Interviewer: What surface of the target does the binder cover?

Designer: A mostly helical patch, with adjoining loop and strand residues, on a DUF1330 domain-containing protein from Gammaproteobacteria. It mixes hydrophobic side chains with charged ones and a histidine. All the structures and binding effects here are computed from models, not measured.

Interviewer: The target sequence is: MIVISNFEVTKGYEVWKKAFESNEAMRQKNNVKVIAYGHEKGNESNVYTVVEMNSIEDKKLKEPNMIESRENAGVNHASLKITSLSE

The starting binder is: MKIDENLSFSERVKALYKELEEVLQYYYGMSIEDLVKRAKDPEEFRRKAKSYYSVARAYYPEEGLDPEVIKAMTPEIMEEIYKQAKEKIKNQ

Backbone model:
């Protein structure tokens, strides 16, 4: 399934991008394929990611370390929007 | 129990404590005490609580988690919840 995530970053885009790119091995282990990522043109704080994954139900929200990791990268979770595309 | 402006400060603390505890347990298998242990101070606790609630709401939009709950997580209310949870930890 294709999942689009949108969120604000508060520590700068490059801080987020470096953290995001460093997690590639973990994504491959969890069968998450990055299709695209970037910020809105003209707005470096507004980030989008597009990934392909097996299911959201396979992702455990019970991984507090992932929430902490995204916070350290500057992700404002209050702004988080997730859109799943149908087949 | 709804969290709204008609409740006293004490009533809002109790309602938010209950709502946050239920969400943490249901989606993360955690208590508020567990979350407090991950935070160095009340400000960090408030930020984490908003993050955990926001992630659950974003991943399961059909479950109807109320976005107004995040707004109810004011510094004053969350500091009181933090203190109550620290007291419970101390008494364990």
């Amino acid at each position: 399934m294709i999942v689009i995530s949108n969120f604000e970053v508060t520590k700068g885009y490059e801080v987020w991008k470096k953290a995001f790119e460093s997690n590639e091995a973990m994504r491959q282990k969890n069968n998450v394929k990055v299709i695209a990522y970037g910020h809105e043109k003209g707005n470096e704080s507004n980030v989008y990611t597009v990934v392909e994954m097996n299911s959201i139900e396979d992702k455990k929200l019970k991984e507090p370390n992932m929430i902490e990791s995204r916070e350290n990268a500057g992700v404002n979770h209050a702004s988080l929007k997730i859109t799943s595309l149908s087949e | 129990m709804k969290i709204d402006e008609n409740l006293s400060f004490s009533e809002r603390v109790k309602a938010l404590y209950k709502e946050l505890e239920e969400v943490l347990q249901y989606y993360y298998g955690m208590s508020i005490e567990d979350l407090v242990k991950r935070a160095k101070d009340p400000e960090e606790f408030r930020r984490k609580a908003k993050s955990y609630y926001s992630v659950a709401r974003a991943y399961y939009p059909e479950e109807g988690l109320d976005p107004e709950v995040i707004k109810a997580m004011t510094p004053e209310i969350m500091e009181e919840i933090y203190k109550q949870a620290k007291e419970k930890i101390k008494n364990q």

True or false: with R38->L, in helix 2, the binder is predicted to bind less well than it does at the start.

Designer: False; predicted binding improves, making this the running best. R38 rests against target P64, whereas leucine has no steady contact. Elsewhere, target K62 gains a backbone hydrogen bond with binder Y27 and packing from binder Y28 and V55. The benefit may be indirect, with the binder settling differently around K62.

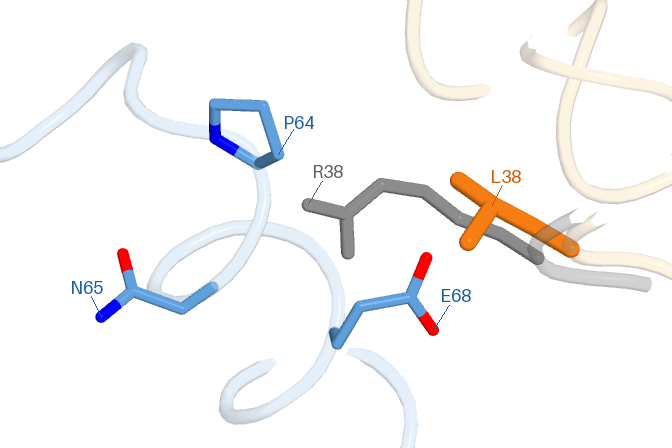
R38->L beside target P64, N65 and E68, with the old side chain gray, the new one orange and target residues blue. Dashes in these pictures mark polar contacts in a single prediction; only those that persist from model to model count as bonds in the text.

Interviewer: For Y28->R in helix 1 with S51->G in helix 3, which way does binding move?

Designer: Steeply downward in the prediction, with no reliable bound arrangement. Y28 lies against target K62 and I67, and S51 hydrogen-bonds to target E71 and H77. Arginine brings positive charge near a lysine and glycine removes a hydroxyl; either could be responsible.

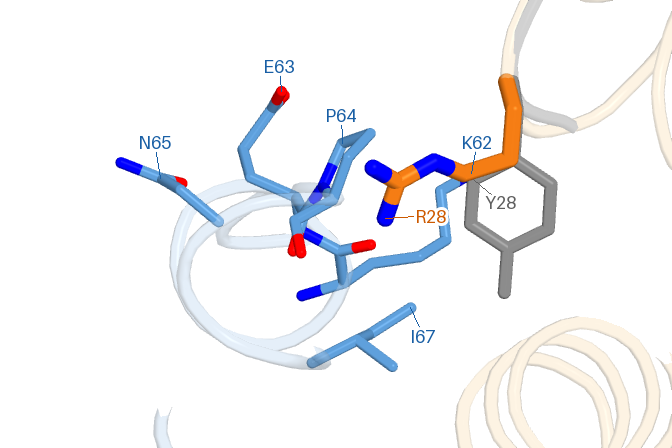
Y28->R, laid onto the earlier pose, near target K62, P64 and I67.

Interviewer: Judge the mutant with S51->M and A58->E, both in helix 3: does binding drop?

Designer: Yes, predicted binding plunges, and the binder's placement becomes uncertain. Methionine lacks serine's hydroxyl, while glutamate puts a charge where A58 meets the target's hydrophobic L80 and I82. Their effects can't be separated here.

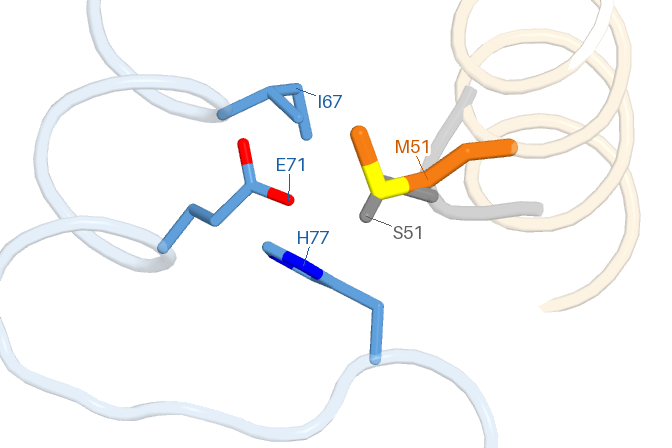
S51->M with target I67, E71 and H77.

Interviewer: Gain, loss or no change from Y28->F with S54->G, in helix 3?

Designer: A predicted gain, and both carry forward into the running best. F28 keeps tyrosine's packing on target K62 but leaves I67. S54 packs against target H77, whereas glycine only grazes H77 and A78. Binder I70, in helix 4, now reaches target A78, although binder K48 loses a salt bridge to target E68 and binder Y52 loses touch with target P64. Trimming may allow a closer fit, but neither replacement earns the credit alone.

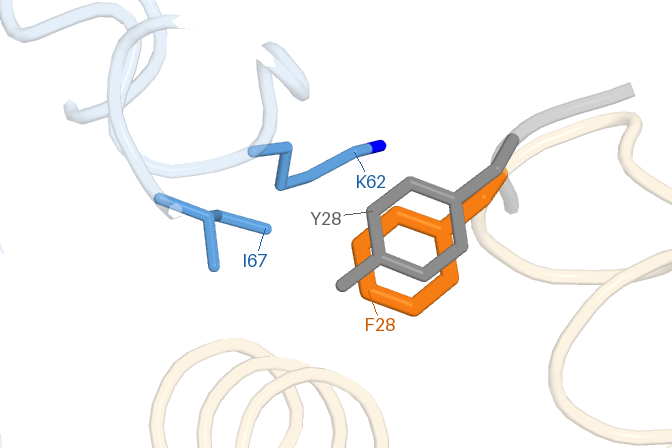
Y28->F with target K62 and I67.

Interviewer: Would S51->Y be worth keeping for binding?

Designer: No, predicted binding declines severely, with no dependable pose. Serine both packs against and hydrogen-bonds to target E71 and H77. Tyrosine also has a hydroxyl, but at the end of a large ring that probably cannot fit there.

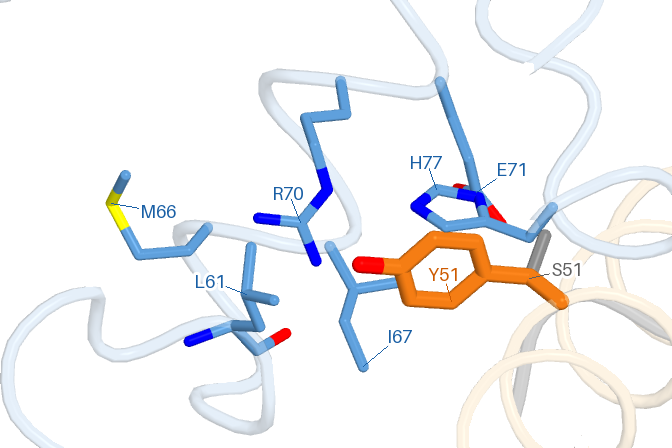
S51->Y, laid onto the earlier pose, among target I67, R70, E71 and H77.

Interviewer: True or false: with S51->L and V55->Q, a turn apart in helix 3, the binder falls behind the running best.

Designer: True, far behind in the prediction, and it cannot be placed with confidence. Leucine gives up serine's hydrogen bonds, and glutamine puts a longer, polar side chain where valine nestles against target K62, I67 and H77. Either might disrupt the fit.

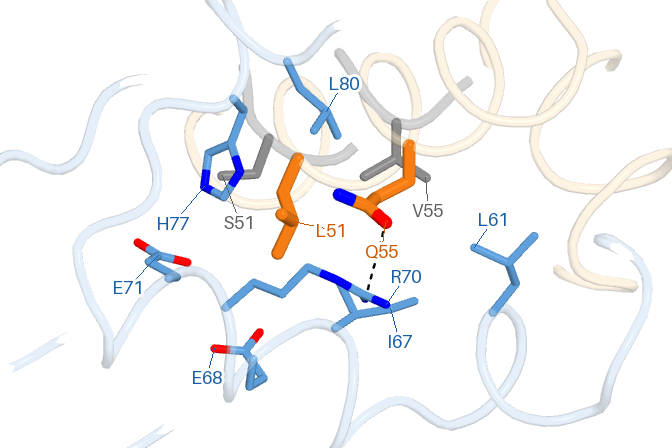
S51->L and V55->Q among target L61, I67, E71 and H77.

Interviewer: Which direction does binding take with Y59->Q, at the end of helix 3?

Designer: Upward, as modelled, so this becomes the running best. Tyrosine hydrogen-bonds to the backbone of target I56 and packs on I56, L61, K62 and I82. Glutamine gives up that bond and the I82 contact, keeps the remaining packing, and hydrogen-bonds to target E57. A slimmer, flexible amide seems to suit this spot, where hydrophobic and charged residues meet.

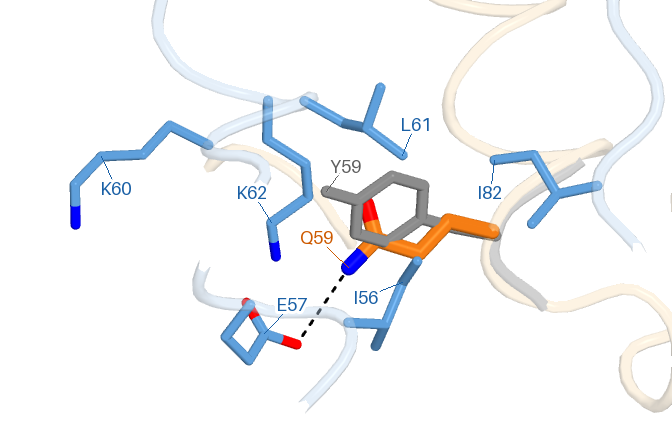
Y59->Q with target I56, E57, L61, K62 and I82.

Interviewer: Judge V55->A: does binding drop?

Designer: Yes, the predicted drop is large. Valine touches target L61, K62, I67 and H77; alanine reaches only I67. The hydrogen bonds from binder Y27 and Y60 to target K62 disappear, as does the one from S51 to target H77. New contacts, binder F28 on target I67 and binder K48 with target E68, don't compensate. Valine's bulk probably holds the surrounding interface in register.

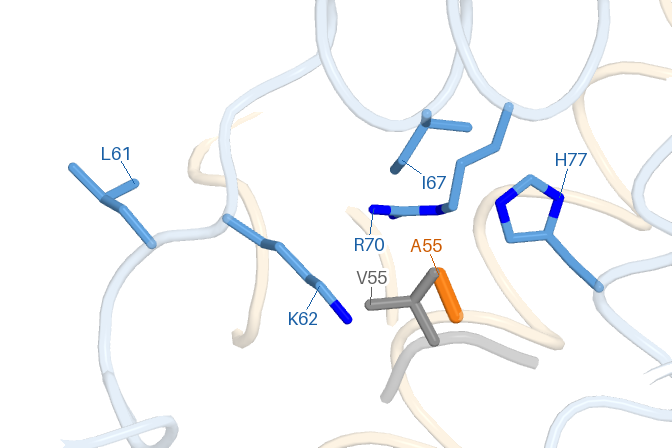
V55->A with target L61, K62, I67 and H77.

Interviewer: Gain, loss or no change from S51->L on its own?

Designer: A heavy predicted loss, with no convincing complex. Leucine is bulkier than serine and cannot make its hydrogen bonds to target E71 and H77. So this replacement is damaging even with V55 intact.

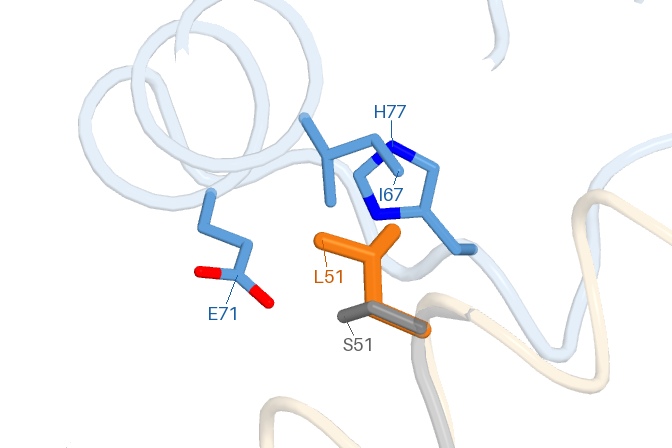
S51->L, laid onto the earlier pose, with target I67, E71 and H77.

Interviewer: Would R47->N, in helix 3, be worth adopting?

Designer: Not especially; predicted binding barely changes, and the running best keeps arginine. R47 forms a salt bridge with target E71, which the shorter, neutral asparagine only brushes. That bridge looks dispensable, perhaps because binder K48 also pairs with E71.

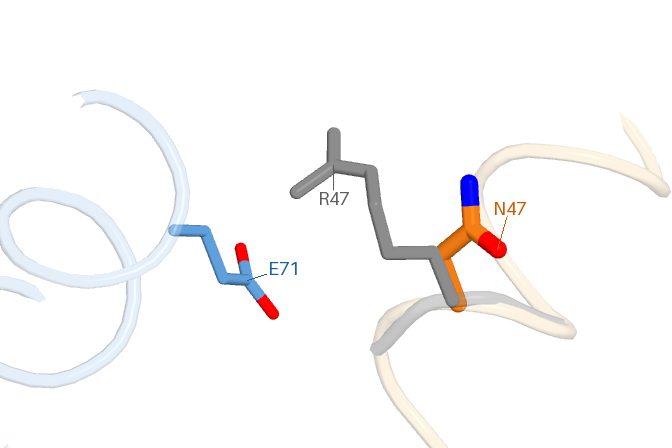
R47->N with target E71.

Interviewer: True or false: with V55->D, the binder no longer matches the running best.

Designer: True; it is expected to bind far less well, and its pose is unresolved. Aspartate is close to valine in size, but burying its charge against target L61 and I67 is probably costly.

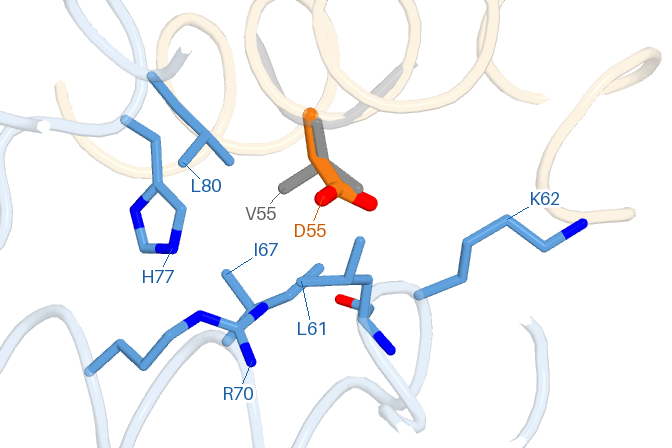
V55->D, laid onto the earlier pose, among target L61, K62, I67 and H77.

Interviewer: And the direction of any change with Y52->W, in helix 3?

Designer: Sharply downward in the model, with no trustworthy placement. Tyrosine lies against target P64 and I67. Tryptophan is still aromatic, but its wider ring system may not fit, and it lacks the hydroxyl.

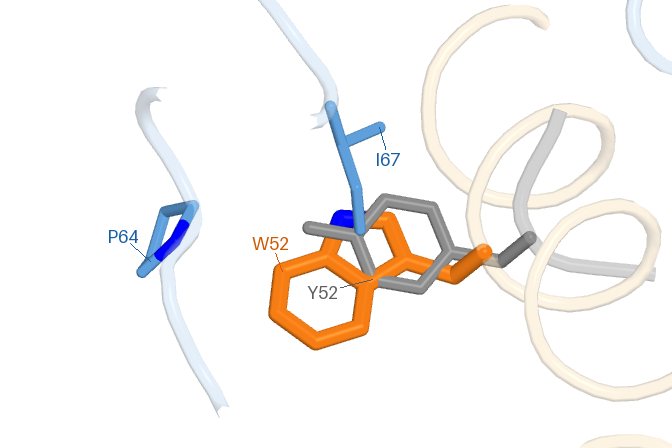
Y52->W with target P64 and I67.

Interviewer: Judge V55->L: does binding drop?

Designer: Yes, predicted binding falls a long way, leaving no clear pose. Leucine is hydrophobic too, but longer and branched farther from the backbone. Given the alanine and aspartate mutants, the space between target L61, K62, I67 and H77 appears to need valine's shape as well as its nonpolar character.

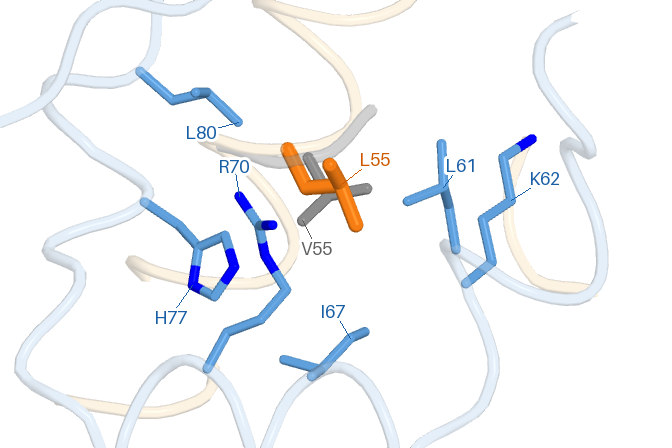
V55->L among target L61, K62, I67 and H77.

Interviewer: Gain, loss or no change from E44->D with Y52->F, both in helix 3?

Designer: A large predicted loss, with the binder's position in doubt. E44 has no steady target contact, and phenylalanine retains the ring that Y52 lays on target P64 and I67, so the contacts don't explain this. The missing hydroxyl could matter, or aspartate could weaken the helix.

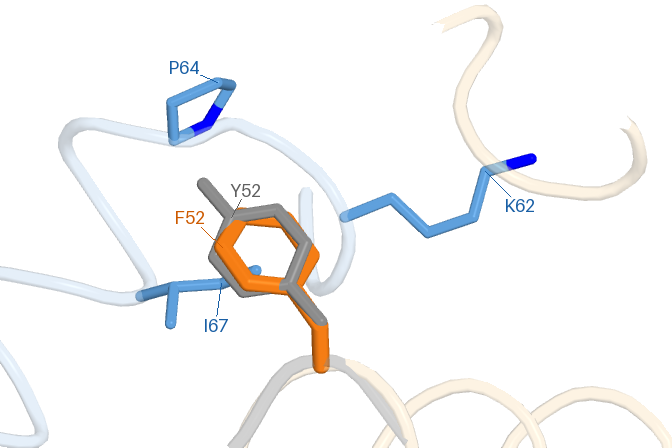
Y52->F, laid onto the earlier pose, with target K62, P64 and I67.

Interviewer: Is A58->D worth keeping?

Designer: No, computed binding deteriorates greatly, and no credible pose emerges. Alanine's methyl group sits against target L80 and I82, which likely offer a larger, charged side chain neither room nor a polar partner.

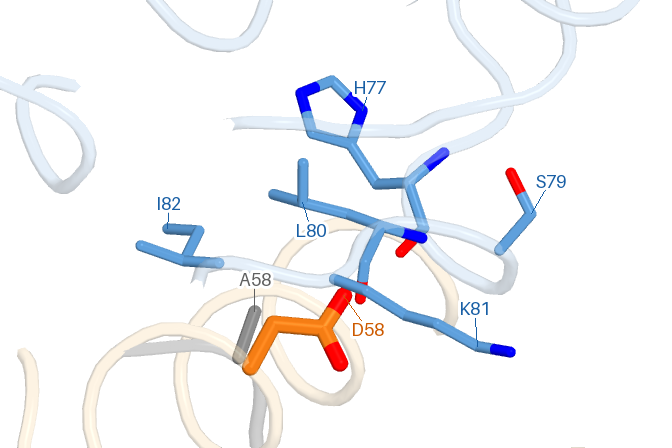
A58->D, laid onto the earlier pose, near target H77, L80 and I82.

Interviewer: True or false: with K48->N, in helix 3, the binder binds less well than the running best.

Designer: True, much less well in the prediction, with no well-defined complex. Lysine forms a salt bridge with target E71, and asparagine lacks its reach and charge. Since the same replacement is tolerated at 47, K48 seems the more important partner for E71.

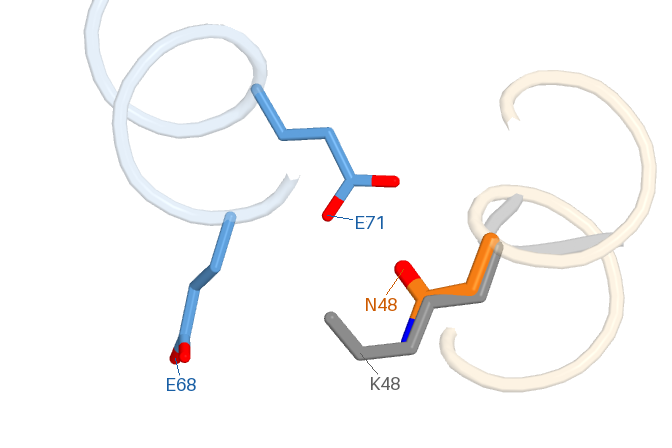
K48->N, laid onto the earlier pose, with target E68 and E71.

Interviewer: Which design comes out best overall?

Designer: The one combining R38->L, Y28->F, S54->G and Y59->Q. It is predicted to bind far better than the start, and its modelled interface is confident.

Its sequence is: MKIDENLSFSERVKALYKELEEVLQYYFGMSIEDLVKLAKDPEEFRRKAKSYYGVARAQYPEEGLDPEVIKAMTPEIMEEIYKQAKEKIKNQ

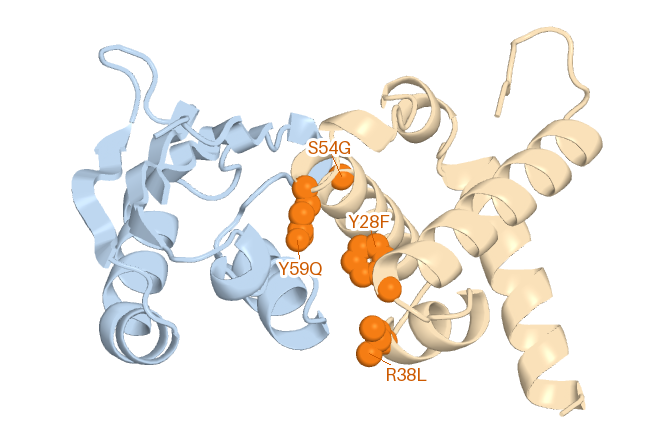
The whole final complex, with the target pale blue, the binder pale orange and side chains that differ from the start as orange spheres.

Interviewer: So what does this target want from a binder?

Designer: The predictions favor a closely fitted helix 3. That means a small hydrogen-bonding serine at 51 for target E71 and H77, a compact hydrophobic valine at 55 among L61, K62, I67 and H77, and alanine at 58 against L80 and I82. They also favor lysine at 48 for target E71, tyrosine at 52 over P64 and I67, and glutamine at 59 for E57, while 47 can do without its charge.

Around that helix, binder Y27, F28 and Y60 hold target K62, and binder I70 meets target A78. Leucine is preferred to arginine at 38, and F28 and G54 are supported only as a pair. The changes to avoid, on these predictions, are bulk at 51, tryptophan at 52, a smaller or larger side chain at 55, negative charge at 55 or 58, and trading K48 for a short, neutral residue.